Designing a minibinder for isochorismatase hydrolase

The target is an isochorismatase hydrolase from Alphaproteobacteria: MSFATPSLIDAARSVLIVVDIQERLCPVMTDPRGVLFNGARLVRGARRLGVPVVVTEQYPKGLGPTMHDILSELGDGASSAVIEKTHFSAAAEPLVRQHLESLGRRQAVICGIEAHVCVTQTAIDLRAAGWEVFVVSDACSSRRPESLTAALTRFPAAGVVPVITEMVLFEWLADKNNDGFKDIMSLVR

The starting binder is: MNKEALKKLKENPDMLNVVFYGVAAGVEFSDDDLYYIVTDISDDPEEIKELAKVLRELVEEFKQ

Predicted starting complex, target first:
């Protein structure tokens, strides 16, 4: 079996996609604190290093808005970064797809909930569309731990690369001469 | 169950599917939540009351 040659995550080529970390969903996940902790660090790191951030909300009228922990890291850009969807796959939602295409990026770094539903379907759709796809496993959760495990087990066979937050931040940073070095080191301690 | 309200809810499957996903995930929707949700598909106060009532009935049936 052969995968396309995987690349390191590159700040100039990637977009961070934060999937459905919402007020009515997050509290019922197995690890809500981990998702918030790592998701917020990913957003802060992405912004510091010039990586665009896209945040999706599954029907927020029913499931509530994105958690404050995430919104606060977006700063003034929150209103333009957040896109509502009703498809489980974010890539199937026309406004999300159109926005992602406009960014001119082809590495998708994905975090959020649920790992086995919206995250999985988004990851597989983007991979099928020719993206390099990385799912940040310690910034994803599901309501049951078995569901997270099943998603992570499925990803390699689909050509989706499981990573963790620290891997993403270090790969975006690349080397210690980056202006962001100290700021990123504060996120990974 | 009001047949007109049921028909209108079924004509909005994106809303229904997300509500059922939320219920399956363990979200508890209050009657006020359901009332607020159905304002997405109607602005007539009497219709909204009927839609919310039928949506509650569908949610309770789904839970069984």
């Amino acid at each position: 079996m052969s995968f396309a040659t995987p690349s390191l995550i590159d700040a100039a080529r990637s977009v961070l996609i934060v999937v459905d970390i919402q007020e009515r969903l997050c509290p019922v996940m197995t690890d809500p604190r981990g998702v918030l902790f790592n998701g917020a660090r990913l957003v802060r790191g992405a912004r510091r290093l010039g990586v665009p951030v896209v945040v999706t909300e599954q029907y927020p009228k029913g499931l509530g808005p994105t958690m404050h922990d995430i919104l606060s890291e977006l700063g003034d850009g929150a209103s333009s970064a957040v896109i509502e969807k009703t498809h489980f796959s974010a890539a199937a939602e026309p406004l999300v797809r159109q926005h992602l295409e406009s960014l001119g990026r082809r590495q998708a770094v994905i975090c959020g909930i649920e790992a086995h539903v919206c995250v999985t379907q988004t990851a597989i759709d983007l991979r099928a569309a020719g993206w390099e796809v990385f799912v940040v496993s310690d910034a994803c959760s599901s309501r049951r731990p078995e569901s997270l495990t099943a998603a992570l087990t499925r990803f390699p066979a689909a050509g989706v690369v499981p990573v963790i937050t620290e891997m993403v931040l270090f790969e975006w940073l690349a080397d210690k001469n980056n202006d962001g070095f100290k700021d990123i080191m504060s996120l990974v301690r | 169950m009001n047949k007109e309200a049921l028909k209108k809810l079924k004509e909005n499957p994106d809303m229904l599917n997300v509500v059922f996903y939320g219920v399956a995930a363990g979200v508890e929707f209050s009657d006020d939540d359901l009332y607020y949700i159905v304002t997405d598909i109607s602005d007539d106060p009497e219709e909204i009351k009927e839609l919310a009532k039928v949506l509650r009935e569908l949610v309770e049936e789904f839970k069984q």

Nothing here is measured in a laboratory: structures and outcomes alike are computed predictions.

1. The D14->N + V18->S candidate will presumably bind far more strongly than the starting design, which has no reliable placement on the target. From the binder's second helix, N14 now hydrogen-bonds to target T86, while S18 hydrogen-bonds to target Q58 and rests against Y59. Neutral polar groups seem to suit this patch, though we cannot divide the credit. We keep both substitutions.

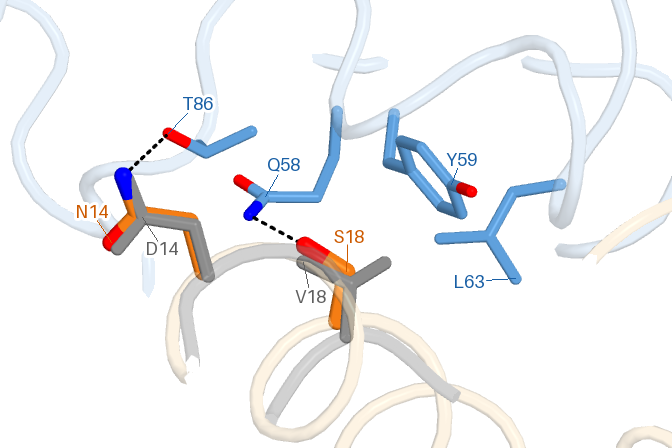
V18->S + D14->N near target Q58, Y59 and T86, with old side chains gray, new ones orange and target residues blue. In every panel, a dashed line is a polar contact in that particular model; only those that persist from model to model count as bonds in the text.

2. The predicted outcome of I37->H + T39->W is a large loss against the best design so far. In the binder's third helix, I37 lay against target Y59 and G62, and T39 hydrogen-bonded to target K61. Now no dependable complex emerges. A more polar ring at 37 or a bulky one at 39 could be responsible.

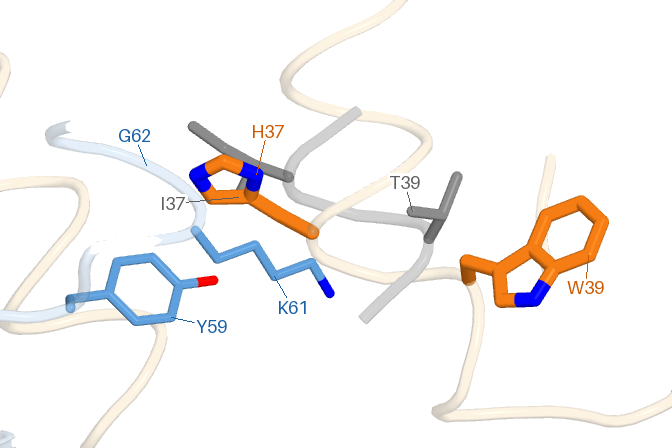
I37->H + T39->W with target Y59, K61 and G62.

3. The computed affinity with N14->D + S18->N trails that of the best design so far by a wide margin. Binder D14 only grazes target T86, losing the hydrogen bond. N18 still bonds to target Q58, but binder Y21 loses its bond to the backbone of target E114. Perhaps the longer side chain at 18 shifts the helix.

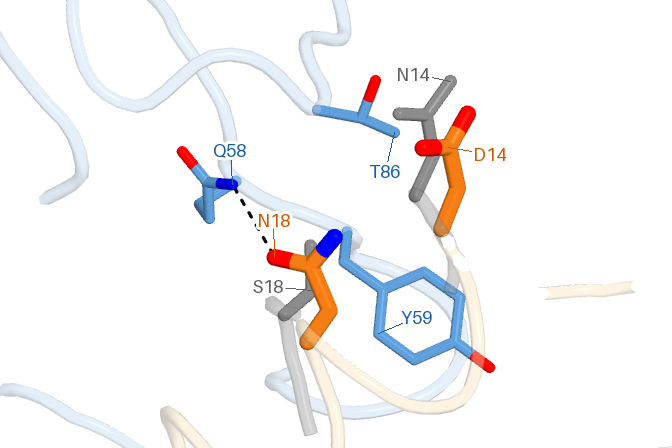
S18->N + N14->D with target Q58, Y59 and T86.

4. The N14->K + A25->E candidate is expected to perform much worse than the best design so far. Binder K14 touches target T86 without hydrogen-bonding. Further along the helix, where alanine made only light contact, E25 gains a salt bridge to target R143 but also approaches target E114. Repulsion between the glutamates may offset that gain.

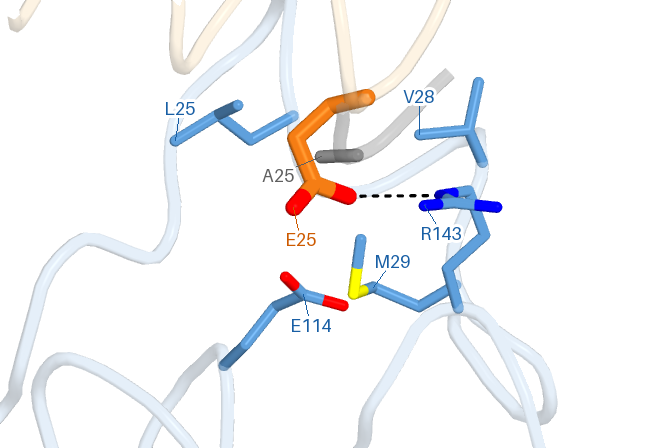
A25->E among target L25, V28, M29, E114 and R143.

5. Now A24->S + V38->A versus the best design so far: stronger, by prediction. Binder position 24 keeps its backbone hydrogen bond to target R143, and 38 has no lasting target contact either way. The differences lie elsewhere. Binder V19 meets target Y59, binder A25 settles against target R143, and binder Y21 trades its bond to the backbone of target E114 for one to the side chain. Binder N14 loses its hydrogen bond. This suggests the helix has reseated, and both substitutions go forward.

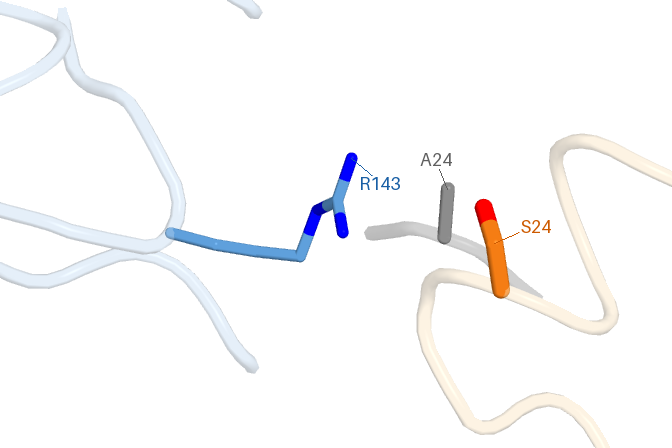
A24->S beside target R143.

6. The V27->T + I37->E candidate will presumably bind far more weakly than the best design so far. V27, in the binder's loop, leaned on target R24, and binder I37 on target Y59 and G62. With both made polar, the binder has no convincing position, which hints that at least one needs its hydrocarbon surface.

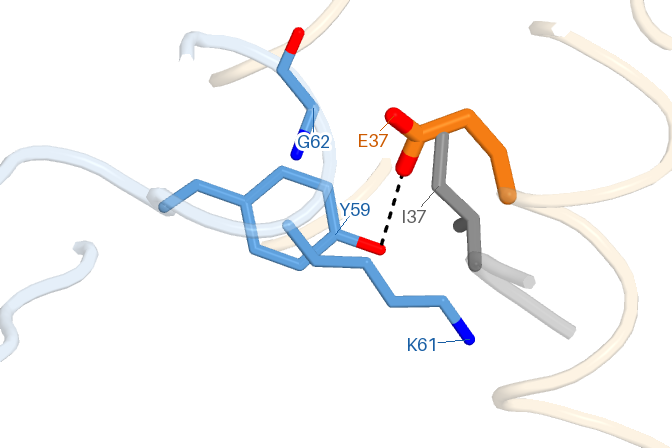
I37->E with target Y59, K61 and G62.

7. For V27->R + I37->L, the modelled outcome is a loss against the best design so far. Binder L37 stays on target Y59 and touches K61 in place of G62. Binder R27 bonds to the backbone of target G62, but puts positive charge beside target R24. That arginine loses its salt bridge to binder D33 and its bond to the backbone of binder E28, so repulsion is a plausible cause.

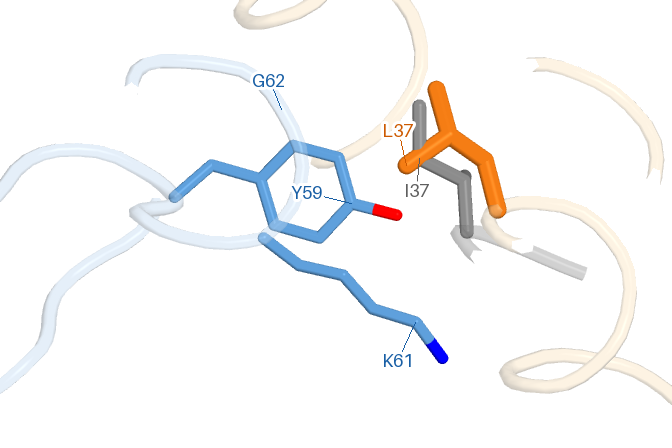
I37->L with target Y59, K61 and G62.

8. The predicted affinity with F29->Y + L51->I exceeds that of the best design so far. In the binder's loop, Y29 lies against target G62 just as phenylalanine did, and position 51, in the fourth helix, still makes no persistent target contact. Binder Y21 gains contact with target L63, but the substituted residues' own contacts do not explain the improvement. We carry both forward.

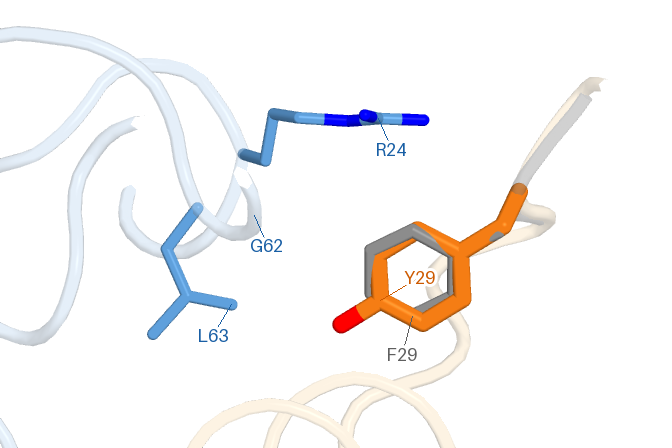
F29->Y near target R24, G62 and L63.

9. The A25->V + D33->Y candidate is predicted to perform worse than the best design so far. Binder V25 adds contact with target L25, while binder Y21 loses target L63. In the binder's third helix, Y33 touches target R24 and bonds to the backbone of K61, but cannot form aspartate's salt bridge with R24. Crowding at 25 or the missing charge could each matter.

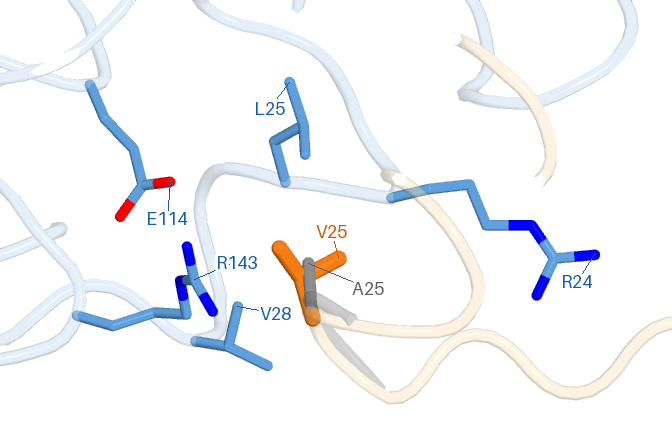
A25->V among target R24, L25, V28, E114 and R143.

10. Next, M15->W + Y21->H versus the best design so far: much weaker, as computed. Binder W15 keeps methionine's contact with target Y59 and adds a hydrogen bond. Binder Y21 nestled among target L25, L63, F88 and E114, and histidine gives up both the L63 contact and the bond to E114. The shorter ring probably cannot span this pocket.

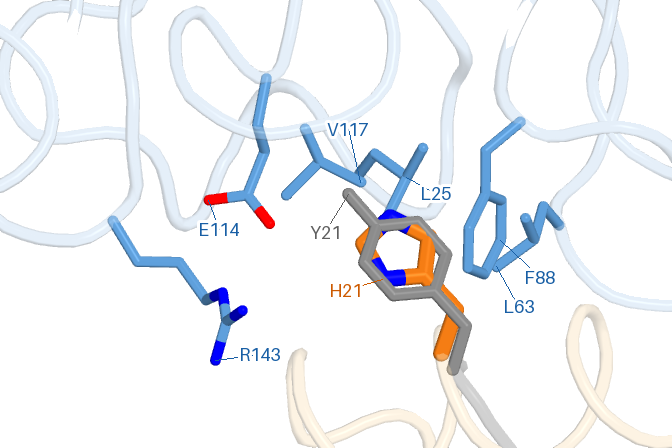
Y21->H with target L25, L63, F88, E114, V117 and R143.

11. The V19->R + E28->Q candidate will presumably bind far less well than the best design so far. Binder V19 sat against target Y59 and the backbone of binder E28 bonded to target R24, but now no trustworthy arrangement appears. Glutamine could make that same backbone bond, so suspicion falls on the long, charged arginine, although losing the negative charge at 28 may also count.

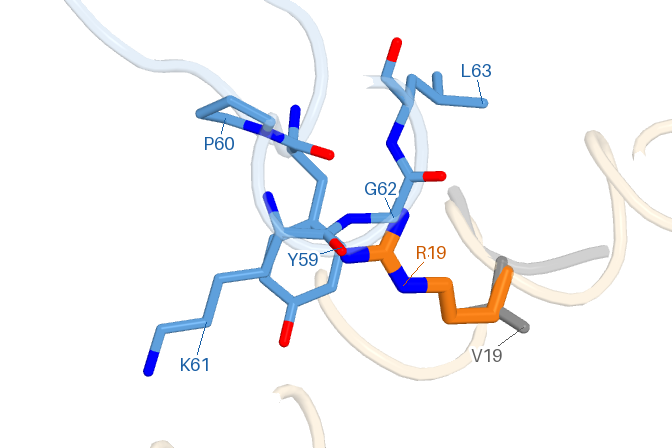
V19->R laid onto the earlier design's pose, with target Y59, P60, K61, G62 and L63.

12. The expected outcome of A25->V + D40->N is a large loss against the best design so far. Binder V25 again reaches target L25, and binder Y21 again loses target L63, suggesting that valine displaces the tyrosine. In the binder's third helix, N40 hydrogen-bonds to target K61 but forfeits aspartate's salt bridge with it and the bond to target Y59. That may deepen the loss.

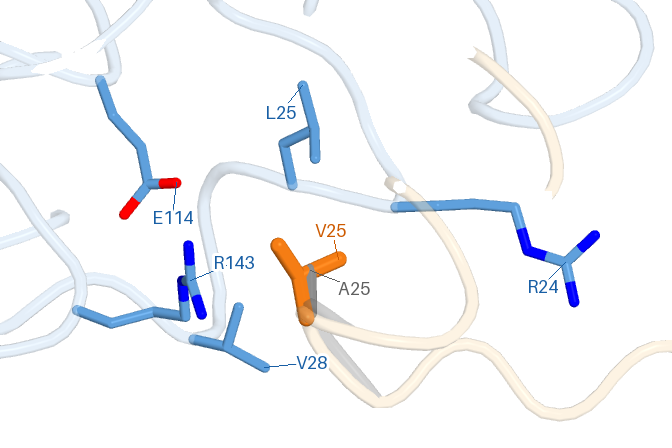
A25->V with target R24, L25, V28, E114 and R143.

13. The modelled affinity with V27->I + Y36->D roughly equals that of the best design so far. Binder I27 stays against target R24 and also reaches L63. Binder D36 keeps tyrosine's contact with target K61, adding a salt bridge and a backbone hydrogen bond. The chemistry looks compatible, yet the extra contacts bring no clear benefit, and neither substitution is kept.

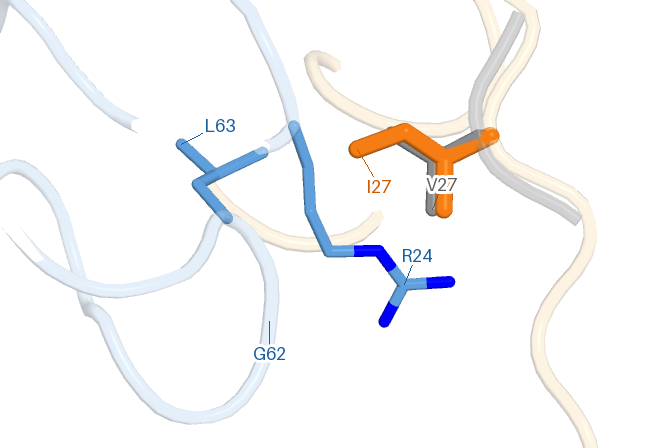
V27->I near target R24, G62 and L63.

14. The Y21->K + D33->Y candidate is expected to perform far worse than the best design so far. Binder Y21 filled the pocket beside target F88 and binder D33 paired with target R24; without them, the binding arrangement is uncertain. Y33 still allowed a defined complex in candidate 9, so lysine is the likelier cause, perhaps because its flexible, charged chain replaces an aromatic ring poorly.

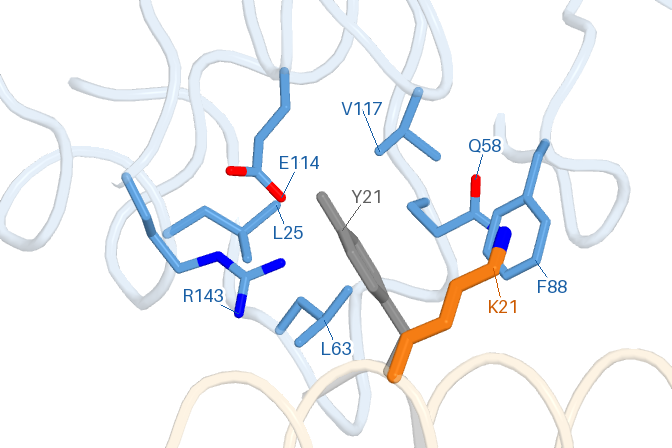
Y21->K laid onto the earlier design's pose, with target L25, Q58, L63, F88, E114, V117 and R143.

15. Take S18->N + Y36->F versus the best design so far: far weaker, in the prediction. Binder F36 contacts target K61 as before. Binder N18 keeps the bond to target Q58 and adds one to the backbone of T86, but binder N14 and V19 lose their respective contacts with target T86 and Y59. As in candidate 3, asparagine may be too large here.

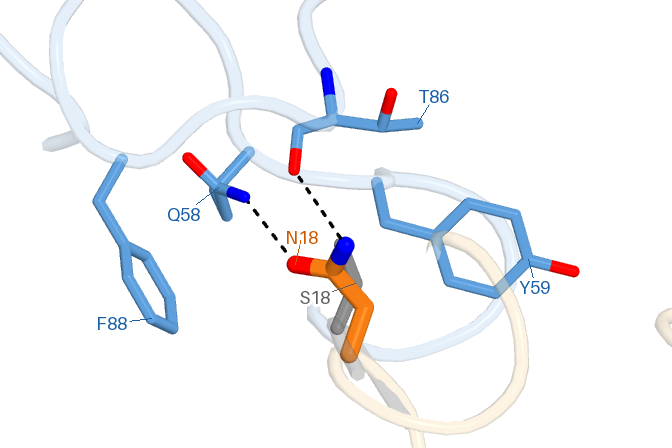
S18->N with target Q58, Y59, T86 and F88.

16. The M15->Y + Y21->L candidate will presumably bind much more weakly than the best design so far. Binder Y15 touches target T86 as well as Y59, but binder L21 merely brushes target Q58, L63 and E114. Hydrophobicity alone seems insufficient without tyrosine's reach and hydroxyl, though the ring at 15 may share the blame.

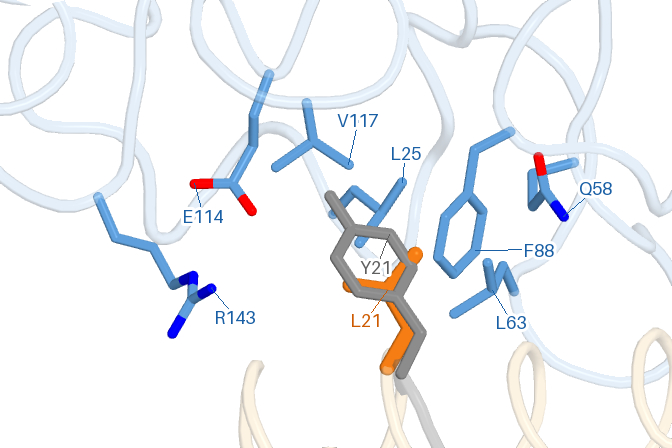
Y21->L with target L25, Q58, L63, F88, E114, V117 and R143.

17. The computed outcome of G22->A + S24->P is a large loss against the best design so far. Binder A22 presses against target L63, which glycine only skimmed, and binder Y21 loses that contact. Binder P24 no longer makes the backbone bond to target R143. The added methyl may crowd the site, and proline may distort the helix.

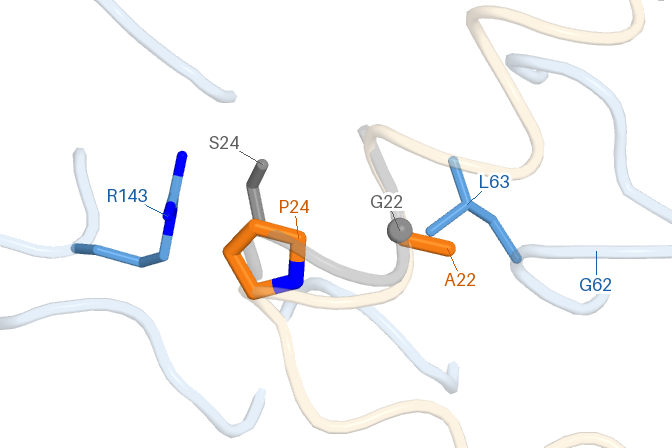
G22->A + S24->P with target G62, L63 and R143.

The best design overall is candidate 8, carrying D14->N + V18->S + A24->S + V38->A + F29->Y + L51->I. It has a confidently modelled interface and is predicted to bind far better than the start.

Its sequence is: MNKEALKKLKENPNMLNSVFYGVSAGVEYSDDDLYYIATDISDDPEEIKEIAKVLRELVEEFKQ

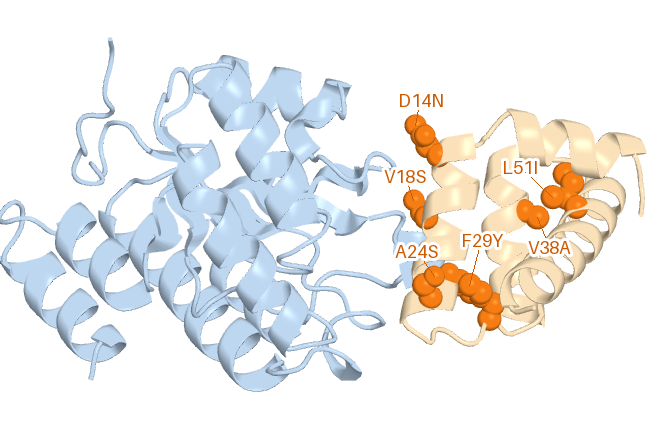
The final complex, with the target pale blue, the binder pale orange and side chains that differ from the start as orange spheres.

So what does this target want? Since substitutions come in pairs, preferences at single positions remain inferences. On the binder's second helix, the predictions favor tyrosine at 21, lying among target L25, L63 and F88 and bonding to E114, with small neighbors at 22, 24 and 25. They favor asparagine at 14 beside target T86 and serine at 18 bonding to target Q58.

Nonpolar binder residues M15, V19 and I37 gather around target Y59. In the binder's loop, valine or possibly isoleucine at 27 suits target R24, and Y29 covers target G62. On the third helix, the predictions favor aspartates at 33 and 40 to pair with target R24 and K61, with T39 also bonding to K61. Binder position 36 appears more tolerant.

The predictions discourage replacing binder Y21, enlarging positions 18, 22 or 25, putting proline at 24, placing charge at 14 or arginine at 19 or 27, making 37 polar, and removing either salt bridge. Above all, they favor preserving the fit around binder Y21 over adding contacts that disturb it.